Antibody Fv variants against a Bacillus ArsR/SmtB family metalloregulator

The site on this Bacillus ArsR/SmtB family transcription factor posed a mixed chemical problem. Its helices and loops placed arginine, lysine and histidine beside nonpolar side chains and neutral hydrogen-bonding groups, so a binder had to cover hydrophobic surface without leaving buried polar atoms unpaired. All structures and binding effects described here were computed, and none was measured.

Target sequence: MKEMYEEITEVLKVLAHPIRLSLVEIMRKKGPTNATTMYGNLQMPQSTISRHLFKLRVAKIITGTRKGLEVFYEITENRTKAILSSLI

Starting Fv: VH: QVQLVQSGAEVKKPGASVKVSCKASGYTFTFYYINWVRQAPGQGLEWMGDIDAENGYTQYDKKFQGRVTMTRDTSISTAYMELSRLRSDDTAVYYCARFVGYDLLKNYNDVWGQGTTVTVSS VL: DIQMTQSPSFLSASVGDRVTITCRASQGINNVLAWYQQKPEKAPKRLIYAASNLESGVPSRFSGSGSGTEFTLTISSLQPEDFATYYCQQLYSTPLTFGQGTKLEIK

A model of the two together, with the target as the first chain:
């Protein structure tokens, strides 16, 4: 079990990247979001978006839920939503 | 102001290697990818690969796999592209570019280096 | 790999003309496509991102449309400074391929 400050520090480190901030902002504004929307909004390759989504998922900031042929991503870390609404 | 400045022109013999540098300024280098694009005389643009400046992860077009190495030095905000076993058809202008720049989903214009002419001749 | 095919390869037009250049992807790329202008001995400059969004500082006579596999760049009233080579590029999947280019010359 990690100390609370260690957990928050890991979240902040992962969020300290404009690509990852942009991905979570899309999810904050739209709710659960599929990868197609992210590719279109950011104009980046699927492999690039996938690597950043993976970083966010490993940090437990987001989760993916399969709906038919697509995966929808959403924020599961409530402190991330609060941070973004305060800064933006 | 956001800027990419490349190293100067090079003349090489077949079989040699060339290493082109690309120094970034005006933005946080580690936040974005650097792409390498070349253009042979009178020809179109050809994407060679990219590098994630944050962690050094690279992706290459398979045409160059095994001959190209892309690196970066975050301490001086500089990306490098090295092409080995040069052939005459590697004669081209080599560009570095940042295609994507964001500030909270606001897209910023692309940024290109000035180009580096590499001439491969006997 | 996704191939990008532009047409025409060469276009001769007069000032004031409406010009349309097309770009076709070998598979669907959604709207993840950019259009570039390149003048001789200069680096390319992006005109359009996300298929239809005009870059800051680009004249409104330029417009882009399309999604999926077929895309167009339109210049509504050609100006002398528009004589250049135009490229599309898909950014959907690596390698991030360019079209072969369309050279636009003055008639």
């Amino acid at each position: 079990m990690k100390e609370m400050y260690e957990e928050i520090t890991e979240v902040l480190k992962v969020l300290a990247h404009p690509i990852r901030l942009s991905l979570v902002e899309i999810m904050r504004k739209k709710g659960p979001t599929n990868a197609t929307t992210m590719y279109g909004n950011l104009q980046m390759p699927q492999s690039t978006i996938s690597r950043h989504l993976f970083k966010l998922r490993v940090a437990k900031i987001i989760t993916g839920t399969r709906k038919g042929l697509e995966v929808f991503y959403e924020i599961t870390e409530n402190r991330t939503k609060a941070i973004l609404s305060s800064l933006i | 102001q956001v800027q990419l400045v490349q190293s100067g022109a090079e003349v090489k013999k077949p079989g040699a290697s060339v290493k082109v540098s690309c120094k970034a300024s005006g933005y946080t280098f580690t936040f974005y990818y650097i792409n390498w694009v070349r253009q042979a005389p009178g020809q179109g643009l050809e994407w060679m690969g990219d590098i994630d400046a944050e962690n050094g992860y690279t992706q290459y077009d398979k045409k160059f796999q095994g001959r190209v190495t892309m690196t970066r030095d975050t301490s001086i905000s500089t990306a490098y592209m090295e092409l080995s076993r040069l052939r005459s058809d590697d004669t081209a202008v080599y560009y570095c570019a940042r295609f994507v720049g964001y500030d909270l989903l606001k897209n910023y214009n692309d940024v290109w280096g000035q180009g580096t002419t590499v001439t491969v001749s006997s | 790999d996704i191939q990008m095919t532009q047409s025409p390869s060469f276009l001769s037009a007069s000032v004031g003309d409406r010009v349309t250049i097309t770009c076709r992807a070998s598979q669907g790329i959604n709207n993840v496509l950019a259009w570039y202008q390149q003048k001789p001995e200069k680096a390319p400059k992006r005109l359009i991102y996300a298929a239809s969004n005009l870059e800051s500082g680009v004249p409104s006579r330029f417009s882009g449309s399309g999604s999926g596999t077929e895309f167009t760049l339109t210049i509504s009233s050609l100006q002398p400074e528009d004589f250049a080579t135009y490229y599309c590029q898909q950014l959907y999947s690596t390698p991030l391929t360019f079209g072969q280019g369309t050279k636009l010359e003055i008639k």

Residues were numbered sequentially along each chain, not by an antibody scheme. Binder residues are marked heavy or light. Each variant was made from and compared with the current lead, initially the starting Fv.

(1) Heavy N55D placed a carboxylate in CDR-H2, where the asparagine had only grazed target K55. The variant was predicted to bind far worse. It could not be placed reliably on the target, and the slight original contact did not explain the loss.

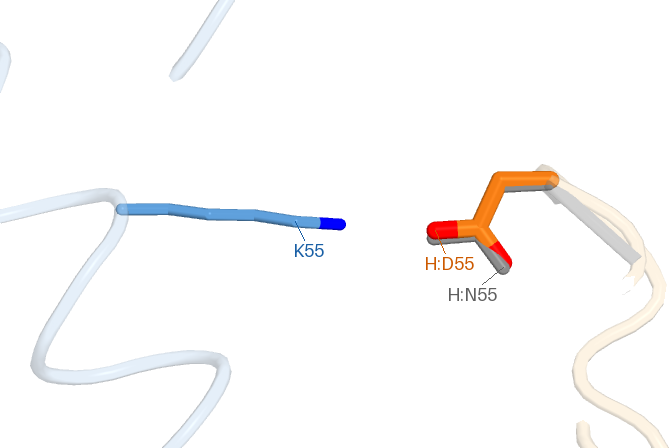
Heavy N55D near target K55, overlaid on the earlier pose; in all close-ups the old side chain is gray, the new one orange and target residues blue. Each close-up shows one of several predicted models, with close polar atoms joined by dashes; some don't hold up in repeat predictions, and the text doesn't count them.

(2) Heavy E54D shortened the CDR-H2 glutamate that formed salt bridges with target R20 and K55. This mutation was predicted to impair binding severely, and the binding mode became uncertain. Because the charge was retained, the reach of the side chain probably mattered.

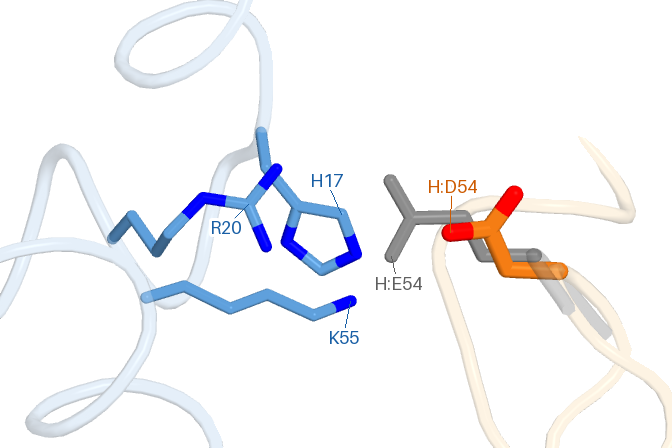
Heavy E54D with target H17, R20 and K55.

(3) Light N30L replaced a CDR-L1 asparagine in marginal contact with target T36. The change was expected to enhance affinity, and the variant became the current lead. The leucine rested against target T36 and Y39, probably suiting their methyl group and ring better than an amide had. Elsewhere, light Y92 met target Y39, heavy E54 met target H17, and heavy Y33 gained a hydrogen bond to target H52.

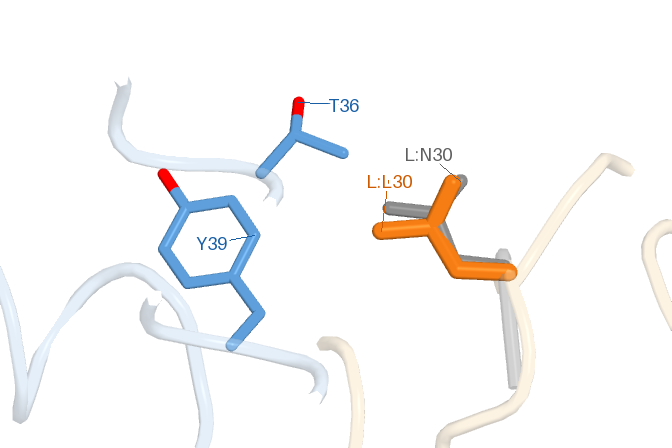
Light N30L with target T36 and Y39.

(4) Heavy D52R reversed the charge of a CDR-H2 aspartate that just reached target H52. Much worse binding was predicted, with no dependable model of the complex. A long cation may have been crowded or repelled near target R20 and R51.

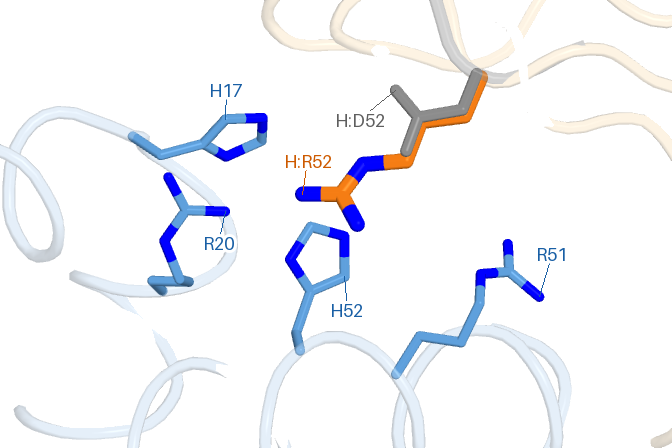
Heavy D52R overlaid on the earlier pose, with target H17, R20, R51 and H52.

(5) Heavy D52H substituted an imidazole for the same aspartate beside target H52. It was expected to reduce affinity sharply, and new contacts could not be assigned. Since histidine is mostly neutral, added bulk or loss of the acid explained the two substitutions better than repulsion alone.

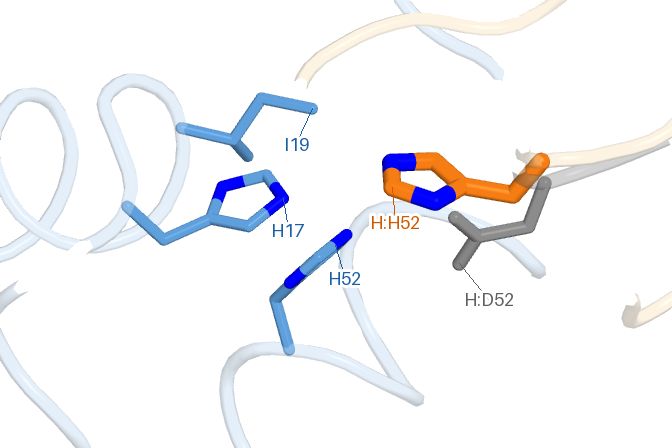
Heavy D52H overlaid on the earlier pose, with target H17, I19 and H52.

(6) Light L96V trimmed a CDR-L3 leucine that lay against target P45. Predicted binding was essentially unchanged, and the lead was kept. The valine made no consistent target contact, and light V32 lost touch with target Y39, suggesting that the leucine's contact contributed little.

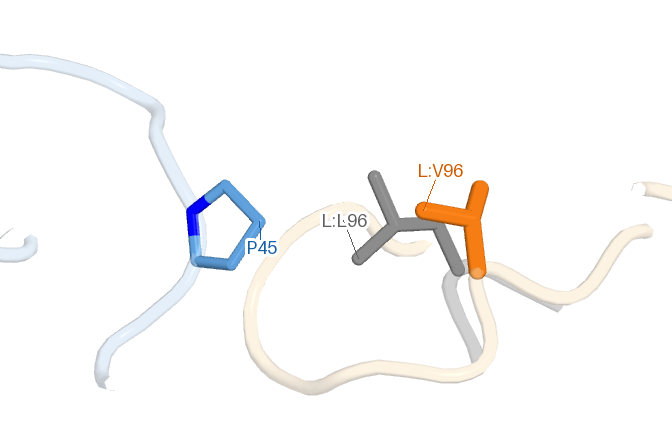
Light L96V with target P45.

(7) Light V32S introduced a hydroxyl where the CDR-L1 valine had nestled against target Y39 and Q43. The variant was predicted to bind far worse. No reliable complex emerged, but the smaller, polar serine plausibly failed to replace the valine's nonpolar surface.

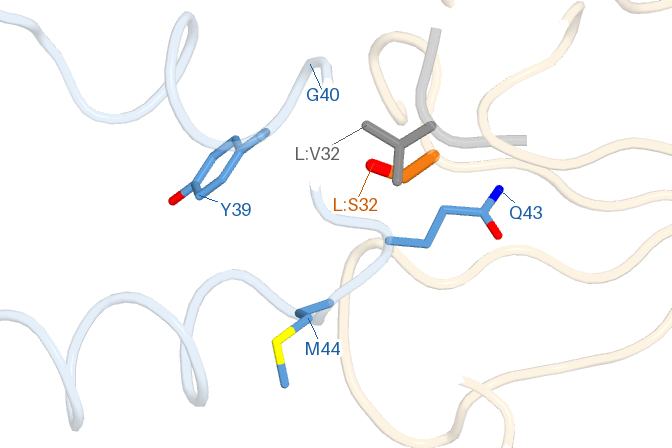
Light V32S with target Y39, G40, Q43 and M44.

(8) Heavy F31S removed a CDR-H1 aromatic ring that sat on target P18. This was predicted to impair binding. The serine still touched the proline, but presumably covered less of its hydrophobic ring.

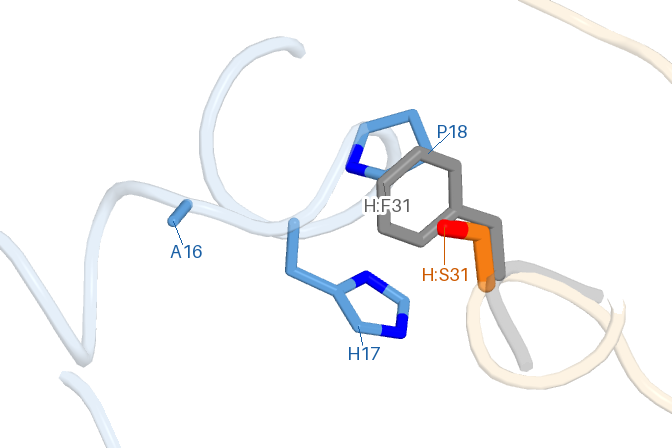
Heavy F31S with target A16, H17 and P18.

(9) Heavy E54H replaced the glutamate that, in the current lead, contacted target H17 and formed a salt bridge with target R20. The mutation was expected to reduce affinity greatly, and it left the binder's placement unresolved. Histidine probably could not substitute for the carboxylate paired with the arginine.

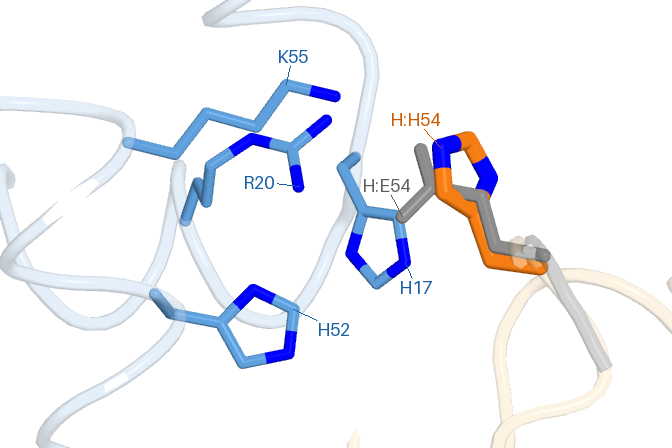
Heavy E54H overlaid on the earlier pose, with target H17, R20, H52 and K55.

(10) Light L96I shifted the branch point of the side chain touching target P45. The variant was predicted to bind about as well as the lead and was not adopted. Isoleucine preserved the proline contact; together with the valine result, this suggested tolerance for different aliphatic shapes.

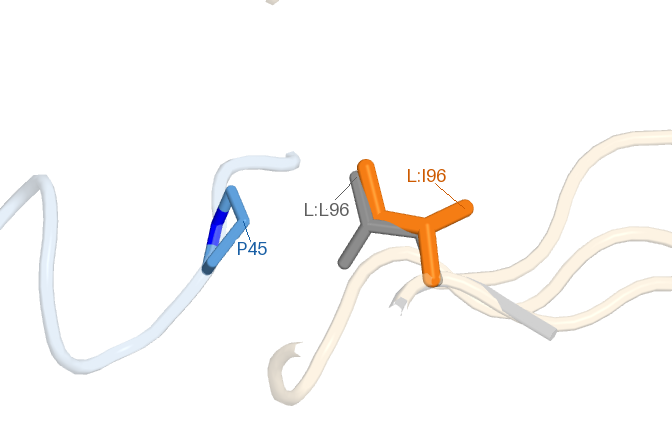
Light L96I with target P45.

(11) Light T94R put a long, basic side chain in place of a CDR-L3 threonine abutting target P45. No appreciable change in affinity was expected, and threonine was retained. The arginine kept the proline contact and hydrogen-bonded to target S47 and T48, while heavy F31 reached target H17. However, heavy Y33 lost its contacts with target I19 and H52, and heavy E54 parted from target H17, so gains and losses may have cancelled.

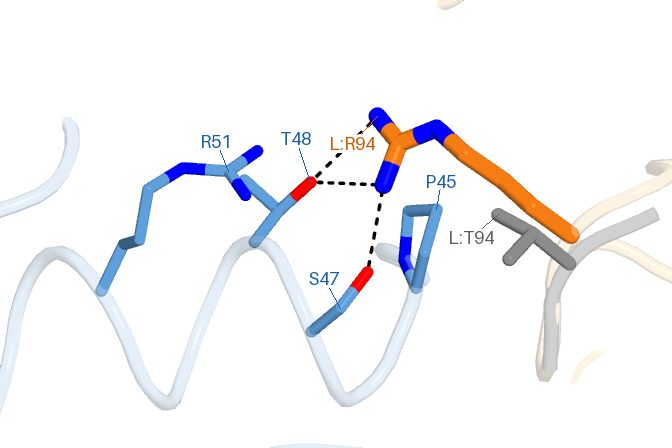
Light T94R with target P45, S47, T48 and R51.

(12) Heavy E54R reversed the charge of the glutamate that adjoined target H17 and paired with target R20. It was predicted to impair binding severely and gave no trustworthy bound structure. Like charges probably repelled, and all three substitutions here pointed to a need for both negative charge and sufficient length.

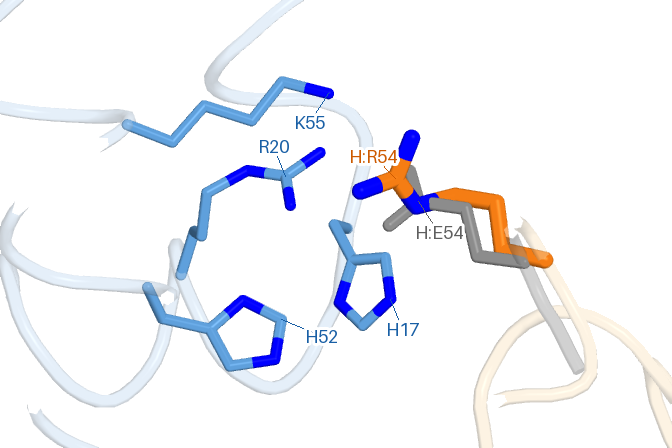
Heavy E54R overlaid on the earlier pose, with target H17, R20, H52 and K55.

(13) Heavy D103K exchanged acid for base at a CDR-H3 position with no persistent target contact. The mutation was predicted to improve binding and joined light N30L in the current lead. The lysine only brushed target N41. Heavy Y33 replaced heavy V100 against target M44, and heavy Q59 gained a hydrogen bond to target R51. The lysine's own contact hardly explained the gain, which may have arisen indirectly through loop conformation or electrostatics.

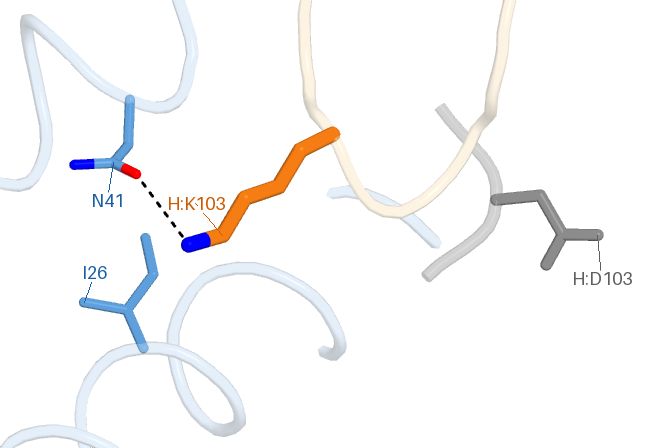
Heavy D103K with target I26 and N41, the earlier binder overlaid on the new pose.

(14) Heavy N55D was made in the current lead, where the asparagine had no stable contact with the target. This variant was predicted to bind better and became the lead. The aspartate formed salt bridges with target R51 and K55, and heavy D52 also paired with target R51. Heavy Y33 released target M44, and heavy Q59 lost its bond to target R51. Charge complementarity probably accounted for the gain. The opposite outcome in variant 1 suggested a dependence on light N30L, heavy D103K or both, but their roles were not separated.

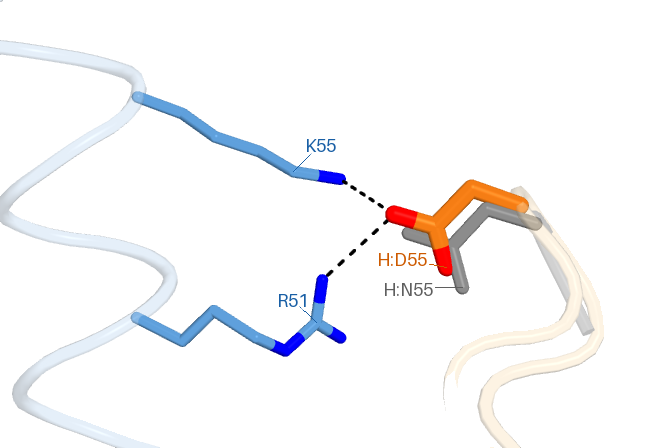
Heavy N55D with target R51 and K55.

(15) Light V32Y installed an aromatic ring at the valine seated against target Y39 and Q43. It was expected to reduce affinity substantially. The tyrosine contacted target Y39, G40, Q43 and M44 and hydrogen-bonded to the backbone of the first two. Yet light L30 and light Y92 both lost target Y39, and light N31 lost its backbone hydrogen bond to target Q43. The ring apparently displaced its neighbours, which, with the serine result, suggested a need for a compact nonpolar residue.

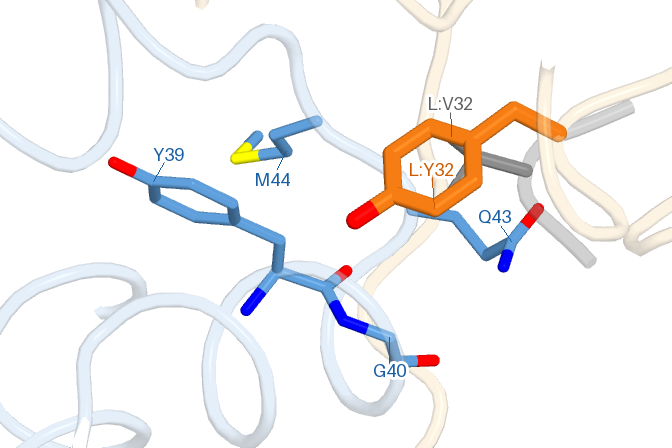
Light V32Y with target Y39, G40, Q43 and M44.

(16) Light Y92F removed the hydroxyl from a CDR-L3 tyrosine that lay against target Y39 and Q46 and shared a backbone-to-backbone hydrogen bond with the latter. Predicted affinity stayed about the same, and the lead was unchanged. Phenylalanine kept all these interactions, so the hydroxyl appeared dispensable.

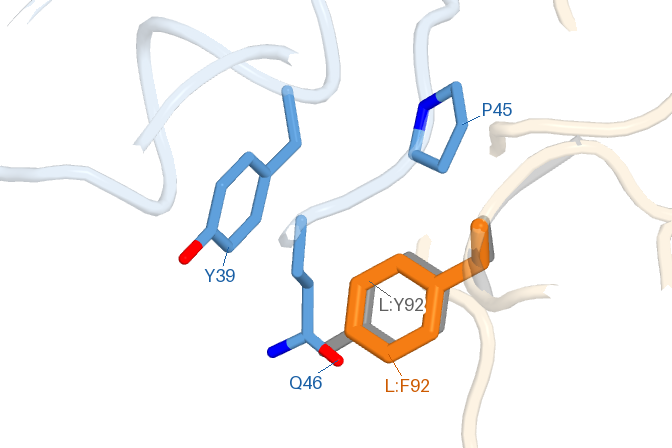
Light Y92F with target Y39, P45 and Q46.

The best design overall was variant 14, which carried light N30L, heavy D103K and heavy N55D. It was predicted to bind far better than the starting Fv.

Final Fv: VH: QVQLVQSGAEVKKPGASVKVSCKASGYTFTFYYINWVRQAPGQGLEWMGDIDAEDGYTQYDKKFQGRVTMTRDTSISTAYMELSRLRSDDTAVYYCARFVGYKLLKNYNDVWGQGTTVTVSS VL: DIQMTQSPSFLSASVGDRVTITCRASQGILNVLAWYQQKPEKAPKRLIYAASNLESGVPSRFSGSGSGTEFTLTISSLQPEDFATYYCQQLYSTPLTFGQGTKLEIK

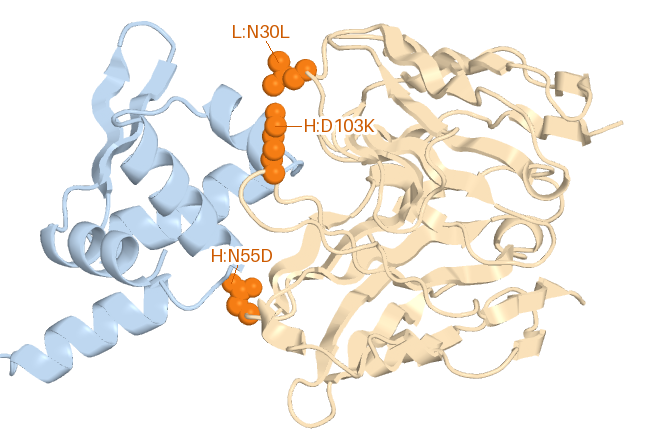
The whole final complex, with the target pale blue, the binder pale orange and the side chains that differ from the start as orange spheres.

Overall, the predictions favored an acidic CDR-H2 facing target R20, R51 and K55: glutamate at heavy 54, aspartate at heavy 52 and, with the other two mutations present, aspartate at heavy 55. They also favored well-fitted nonpolar side chains, with leucine at light 30 and valine at light 32 around target Y39, and phenylalanine at heavy 31 on target P18. Lysine was preferred to aspartate at the peripheral heavy 103.

Light 92 accepted either aromatic residue tested, while light 94 and 96 tolerated the changes made beside target P45. The modelled interface also included hydrogen bonds from light N31, L33 and A50 to target Q43, and contacts from heavy Y33, Y57, Q59 and Y102, although none of these positions was varied. The predictions argued against shortening or replacing the acid at heavy 54, placing larger nonacidic residues at heavy 52, substituting serine at heavy 31 or light 32, and adding bulk at light 32 at the expense of neighbouring contacts.